# Fitting a minibinder to thioredoxin domain-containing protein 17

The surface covered by the binder combines a protruding loop, exposed strands and a helical stretch rich in glutamate. It belongs to thioredoxin domain-containing protein 17 from Opisthorchis felineus, and the binder is a helical miniprotein of 94 residues.

Target sequence: MRERKERFADSVEQVEQYTKDALNCQLRVYAFFIGTTDPITGDSWCPDCRTAEPIVEEATKKMSEKDLFIMCEVGDRDHWKTPTNPFRTHPVFKLTEIPTLLSFCLNSGEIGVKSRLLGDGCKDSAQVGTFFSEG

Starting binder: QNHYSERDRKLIEILELAGDTFRRQIRRLKSELAELESSDSDNEKEKKKVRDEIERRKRKFMYQIQQFKRKISKDNKEAQELIRKYKEMIEAVQ

Modelled complex:
């Protein structure tokens, strides 16, 4: 069975680099943005992210070696609530909430967002399934 | 001399907390799976959910190890041994 490629990130620069490299290799690229994992509980501090994580992970089982899946932590609760969090202010990601799924494309060699699935959509297995099917 | 910065010591403590959490979660999940496997009931859906959760916990802990590796001082031998130990722990979970 062929498996998708997977990367972990906790900075906008990592997501940019992984995404650009993969798109240049003609992979489909998806990133899942969540609140940072609490080491005591083993889960994100964000309740909606905790609900979405197993749903998204189940959906990624249908991906192939032509896909890159990026799991990205955007910060602890205080850092995420700060309006200047780099994921909120980034000119391409422009995150407004977590959890969020993005898919990416290249526009003249630069990264662009192809699709967004926001918040409650990430907790809906049908919407998540559709999101990964549409690439 | 293995002399570590205060930052490195805090990072190690955090990873050790994550390691303790991982061990407790895996122990609980393996116990749940063993109960389901010993039952005469048709519970394949429940067993799949538990197996999926075990794999998810392995993946999350590996991610925490990778973040630790990126942040820890590169010449910290204690940290490198801890990374090796925890990767082996994940690989041993069936």
């Amino acid at each position: 069975m062929r498996e998708r490629k997977e990367r972990f990130a906790d900075s906008v620069e990592q997501v940019e680099q992984y995404t650009k490299d993969a798109l240049n290799c003609q992979l489909r690229v998806y990133a899942f943005f969540i609140g940072t994992t609490d080491p005591i509980t083993g889960d994100s501090w964000c309740p909606d992210c905790r609900t979405a994580e197993p749903i998204v992970e189940e959906a990624t089982k249908k991906m192939s070696e032509k896909d890159l899946f990026i799991m990205c932590e955007v910060g602890d609760r205080d850092h995420w609530k700060t309006p200047t969090n780099p994921f909120r202010t980034h000119p391409v990601f422009k995150l407004t909430e977590i959890p969020t799924l993005l898919s990416f494309c290249l526009n003249s060699g630069e990264i662009g967002v192809k699709s967004r699935l926001l918040g409650d959509g990430c907790k809906d297995s049908a919407q998540v399934g559709t999101f990964f099917s549409e690439g | 001399q293995n002399h570590y910065s205060e930052r490195d010591r805090k990072l190690i403590e955090i990873l050790e907390l994550a390691g303790d959490t991982f061990r407790r979660q895996i122990r609980r999940l393996k116990s749940e799976l063993a109960e389901l496997e010993s039952s005469d009931s048709d519970n394949e859906k429940e067993k799949k959910k538990v197996r999926d959760e075990i794999e998810r916990r392995k993946r999350k802990f590996m991610y925490q190890i990778q973040q630790f590796k990126r942040k820890i001082s590169k010449d910290n031998k204690e940290a490198q041994e801890l990374i090796r130990k925890y990767k082996e722990m994940i690989e041993a979970v069936q």

Every effect comes from comparing computer models of the complex, so structures and outcomes alike are predicted, not measured. All mutations are in the binder, each design is built on the best design so far, and target residues are labelled as such.

## Lysine in place of Arg24, glutamine in place of Arg56, tyrosine in place of Gln66

Problem: How does the starting design respond to these mutations across helices 1 and 2?

Solution: It ranks far worse, and the model cannot place it reliably. Originally Arg24 grazes target Ile40, Gln66 has no stable contact, and Arg56 forms salt bridges with target Asp43 and Glu53. Neutral glutamine cannot replace those bridges, a plausible cause that this triple mutation does not isolate.

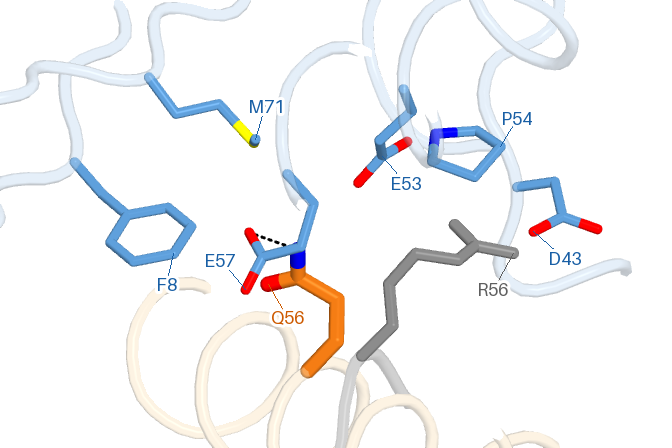
Glutamine (orange) in place of Arg56 (gray), with target residues in blue, including Asp43, Glu53 and Glu57. These views use one predicted model apiece and draw its polar contacts as dashes; some don't hold up in repeat predictions, and the text doesn't count them.

## Threonine in place of Ile14, isoleucine in place of Leu17, tyrosine in place of Phe68

Problem: What comes of two β-branched residues in helix 1 and an added hydroxyl in helix 2?

Solution: This design ranks higher and becomes the best so far. Ile17 packs against target Pro39 and Ile40, which leucine only brushes. Position 14 keeps its contact with target Pro39, and neither residue at 68 holds onto the target. Closer nonpolar packing may explain the gain, though the three mutations share the credit.

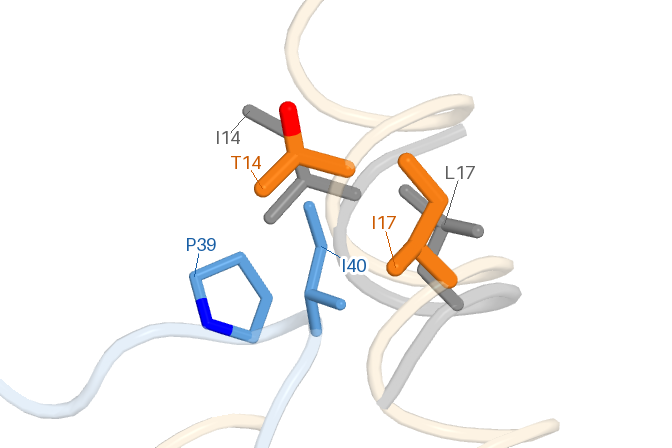
Isoleucine in place of Leu17 and threonine in place of Ile14, beside target Pro39 and Ile40.

## Glutamate in place of Ala18

Problem: How does a larger, charged residue fare here in helix 1?

Solution: The mutation is predicted to be deleterious. Both residues lie against target Pro39, whose nonpolar ring probably suits a methyl group better than a carboxylate. Elsewhere, Arg56 loses its bridge to target Asp43, and Lys60 shifts its hydrogen bond from target Thr37 to the target Gly42 backbone.

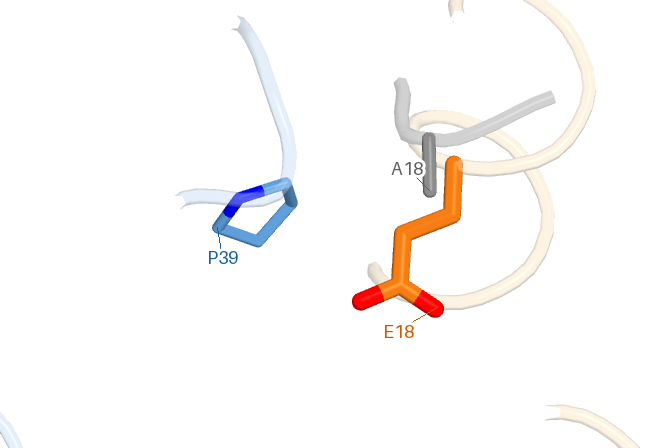
Glutamate in place of Ala18, next to target Pro39.

## Serine in place of Asp52

Problem: What does removing this negative charge from helix 2 do?

Solution: The ranking hardly moves, so Asp52 stays. Aspartate bridges to target Lys61 but also sits near the like charge of target Glu58. Serine only skims that lysine, and the lost attraction and relieved repulsion may cancel.

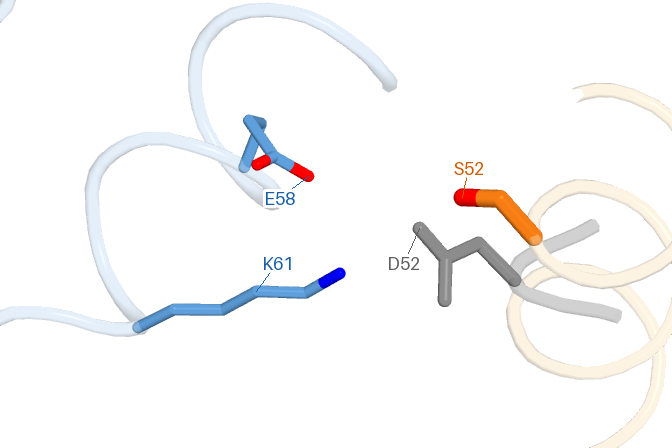
Serine in place of Asp52, with target Glu58 and Lys61.

## Phenylalanine in place of Tyr63

Problem: Does the hydroxyl on this helix 2 ring matter?

Solution: Its removal is predicted to be neutral, and tyrosine is retained. Tyr63 packs against target Phe8 and Met71, while phenylalanine keeps only the first contact. Ring against ring appears sufficient here.

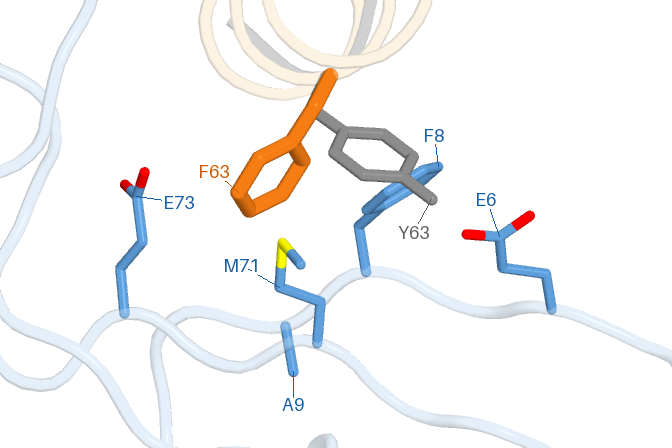
Phenylalanine in place of Tyr63, near target Phe8 and Met71.

## Serine in place of Asp52, lysine in place of Tyr68, valine in place of Lys71

Problem: What happens when serine returns with two further helix 2 mutations?

Solution: The design ranks about level and is not adopted. Serine again gives up the bridge to target Lys61, position 68 still has no lasting contact, and valine loses only Lys71's faint touch on target Asp10.

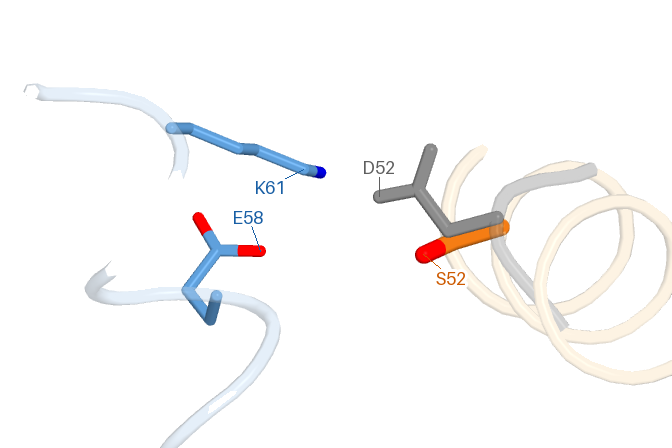
Serine in place of Asp52 within the triple mutant, facing target Glu58 and Lys61.

## Methionine in place of Gln25, asparagine in place of Arg57, glutamine in place of Arg70

Problem: How do three neutral replacements across both helices compare?

Solution: By the model, this design is far less likely to bind, and its position is uncertain. Beforehand, Gln25 hydrogen-bonds to the target Thr41 backbone, Arg57 engages the target Gly42 backbone and Asp43, and Arg70 makes only glancing contacts. Two polar links to one loop are thus at risk together.

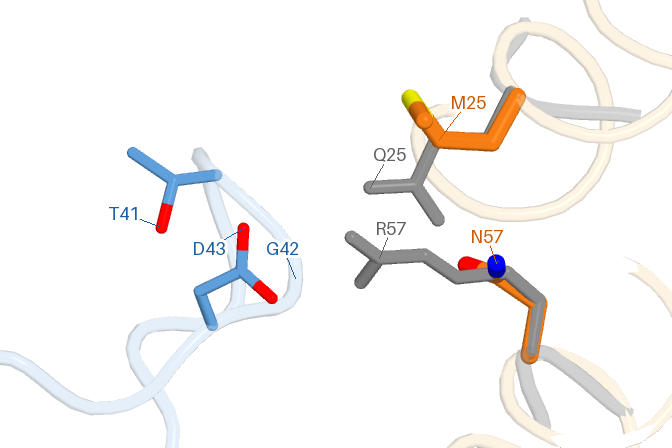
Asparagine in place of Arg57 and methionine in place of Gln25, laid onto the earlier pose by target Thr41, Gly42 and Asp43.

## Histidine in place of Lys60, methionine in place of Tyr63, phenylalanine in place of Arg70

Problem: Where does this reworking of helix 2 rank?

Solution: It ranks far lower, with no dependable arrangement of the complex. Histidine, shorter and mostly uncharged, is unlikely to reproduce Lys60's hydrogen bond to target Thr37 and bridge to target Glu53. The ring at 63 and the lightly touching Arg70 go too, so the cause is unresolved.

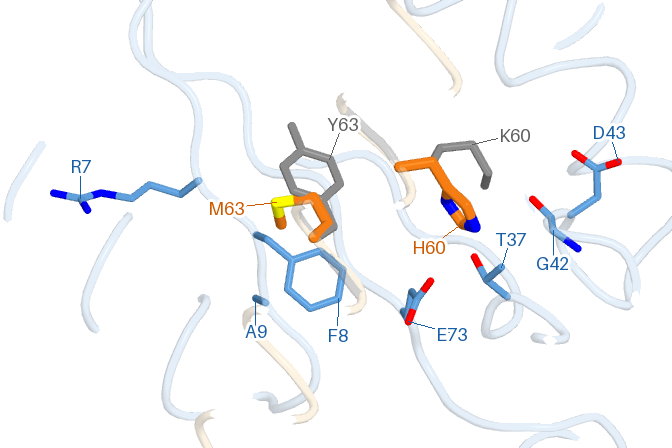
Histidine in place of Lys60 and methionine in place of Tyr63, overlaid on the earlier pose near target Phe8, Thr37 and Asp43.

## Asparagine in place of Gln67

Problem: What follows from shortening this helix 2 amide by one carbon?

Solution: The predicted effect is neutral, leaving glutamine in place. Either amide packs against target Phe8 and hydrogen-bonds to target Asp10.

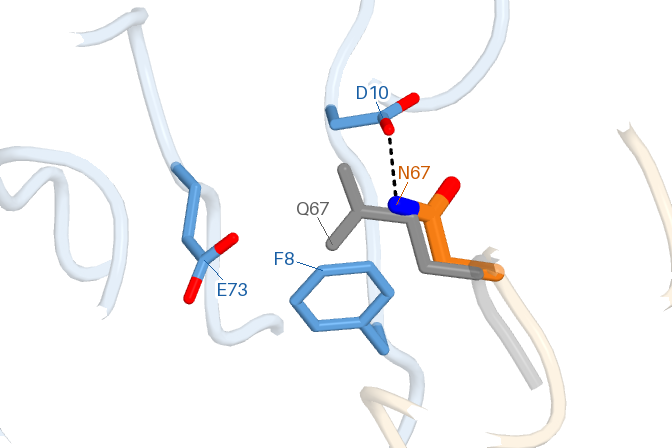
Asparagine in place of Gln67, with target Phe8, Asp10 and Glu73.

## Asparagine in place of Arg57

Problem: What does this helix 2 mutation do alone?

Solution: It ranks far worse. Arginine donates a hydrogen bond to the target Gly42 backbone and pairs with target Asp43; asparagine sustains neither, probably for lack of reach and charge. Lys60 also lets go of target Thr37. This mutation could by itself account for the earlier triple mutant containing it.

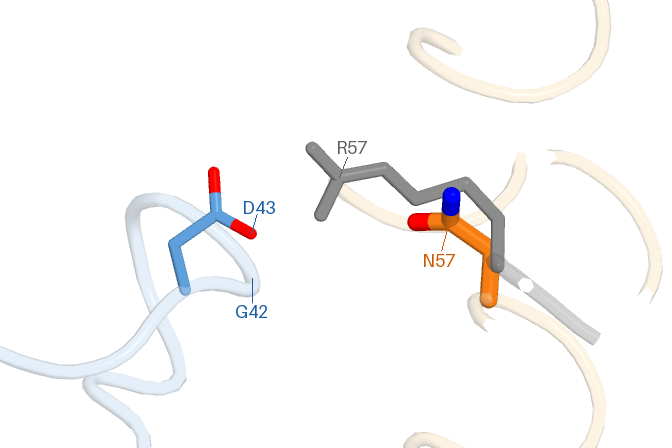
Asparagine in place of Arg57, opposite target Gly42 and Asp43.

## Glutamate in place of Ile17, asparagine in place of Arg56, lysine in place of Arg59

Problem: What results from an acid in helix 1 and two shorter side chains in helix 2?

Solution: The combination is predicted to be strongly deleterious, and no trustworthy pose emerges. It puts charge where Ile17 meets nonpolar target Pro39 and Ile40, and removes the arginine bridging target Asp43 and Glu53. Lysine keeps the charge with which Arg59 pairs with target Glu6 and Glu57, but no mutation can be cleared or blamed individually.

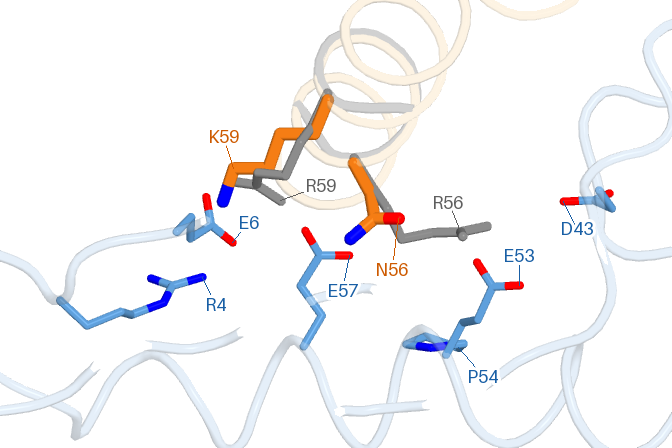
Asparagine in place of Arg56 and lysine in place of Arg59, set on the earlier pose near target Glu6, Asp43, Glu53 and Glu57.

## Lysine in place of Gln67

Problem: How does a positive charge fare at this helix 2 position?

Solution: The design ranks far higher and is now the best so far. Lysine still packs against target Phe8 but trades the hydrogen bond to target Asp10 for a salt bridge with target Glu73. Gln64 gains a hydrogen bond to that glutamate and packs against target Thr37. Length and charge together probably supply what neither amide can.

Arg56 and Lys60 rearrange just as they do with Glu18, so those shifts alone explain neither outcome.

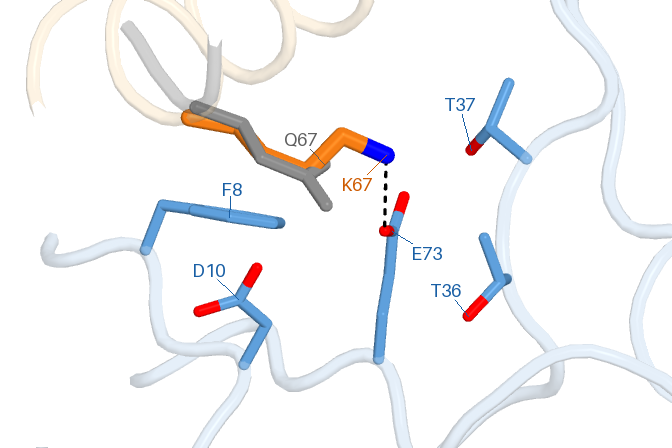
Lysine in place of Gln67, among target Phe8, Asp10, Thr37 and Glu73.

## Glutamine in place of Asp52

Problem: Does a longer neutral residue behave differently from serine?

Solution: No, the ranking is again about even, and aspartate remains. Glutamine only brushes target Glu58 and Lys61, once more removing attraction and repulsion together.

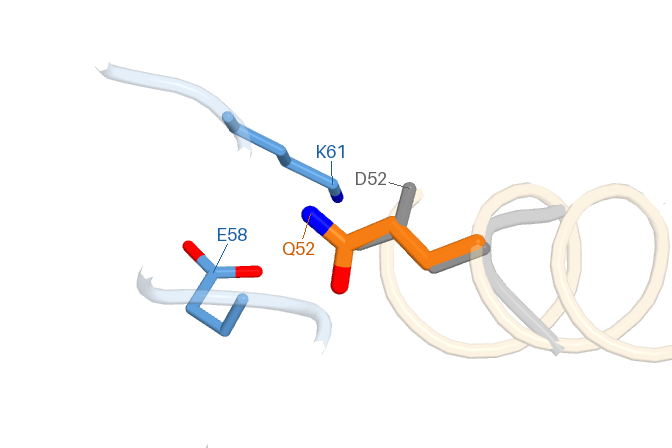
Glutamine in place of Asp52, alongside target Glu58 and Lys61.

## Isoleucine in place of Thr14, glycine in place of Asp40, isoleucine in place of Lys47

Problem: What if position 14 reverts while a loop and helix 2 each lose a charge?

Solution: The model finds the design about as likely to bind, and it is set aside. Either residue at 14 rests against target Pro39, while binder positions 40 and 47 have no persistent contacts before or after. This hints that Thr14 contributes little to the earlier gain.

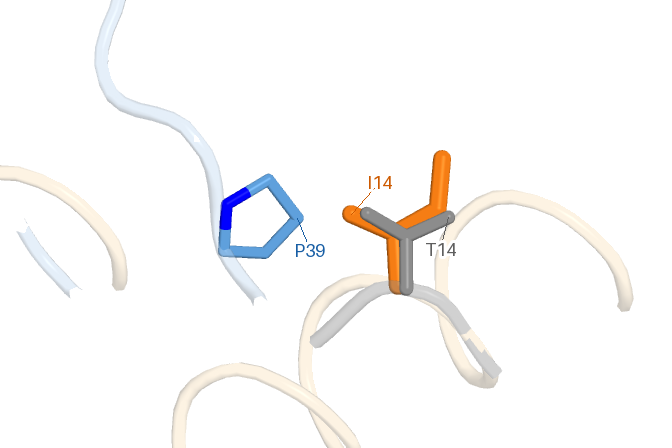
Isoleucine in place of Thr14, at target Pro39.

## Valine in place of Asp52, leucine in place of Arg57, asparagine in place of Tyr63

Problem: How does helix 2 take two aliphatic residues and a small amide?

Solution: The result ranks much lower, and the model settles on no convincing complex. Leucine cannot make Arg57's polar contacts, and asparagine lacks the ring that lies against target Phe8 and Met71. Position 52 tolerates other replacements, so those two losses are the likelier causes.

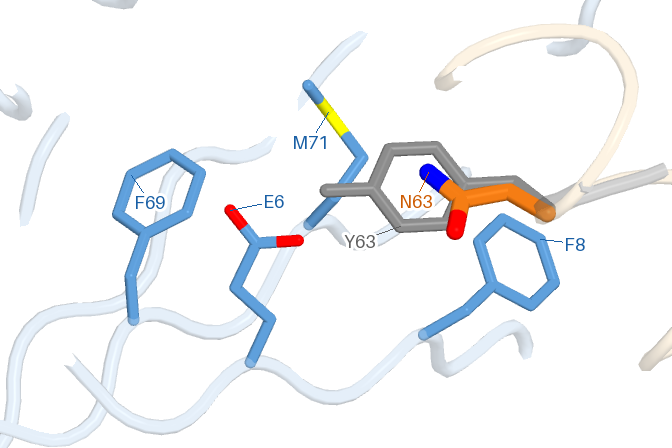
Asparagine in place of Tyr63, superimposed on the earlier pose with target Glu6, Phe8, Phe69 and Met71.

## Glutamate in place of Gln25

Problem: What changes when this helix 1 amide becomes an acid?

Solution: The mutation is predicted to be neutral and is not kept. The hydrogen bond to the target Thr41 backbone disappears with no new contact, suggesting that it is dispensable.

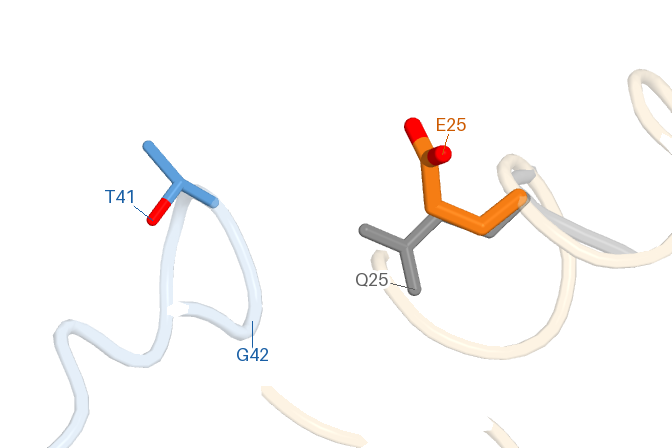
Glutamate in place of Gln25, near target Thr41 and Gly42.

## What the target asks of a binder

The best design overall carries Thr14, Ile17, Lys67 and Tyr68. It ranks far better than the start, with a confidently predicted interface.

Final binder: QNHYSERDRKLIETLEIAGDTFRRQIRRLKSELAELESSDSDNEKEKKKVRDEIERRKRKFMYQIQKYKRKISKDNKEAQELIRKYKEMIEAVQ

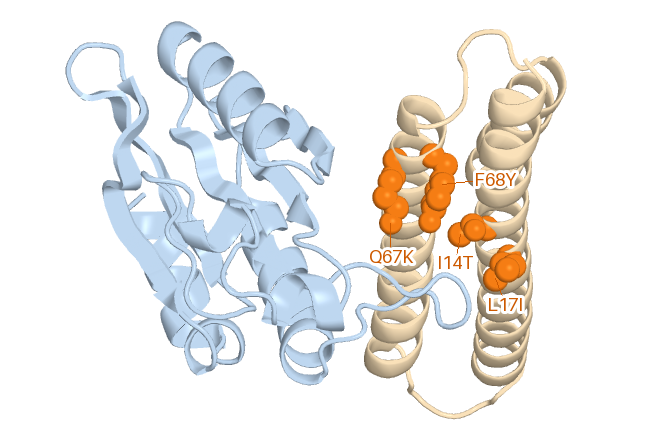
The final complex, with the target pale blue, the binder pale orange and the mutated side chains as orange spheres.

The predictions favor long, positive side chains along helix 2. The clearest evidence is for Arg57, reaching target Gly42 and Asp43, and Lys67, reaching target Glu73. Arg56, Arg59 and Lys60 also pair with target acids, though they are mutated only in combinations.

The models further favor nonpolar packing from Ile17 against target Pro39 and Ile40, beside Thr21's hydrogen bonds to that loop's backbone, and an aromatic ring at 63 against target Phe8. Positions 14, 25, 52 and 68 appear tolerant. The predictions argue against glutamate at 18, a short neutral residue at 57, and combinations that strip positive charge from the contacting face of helix 2.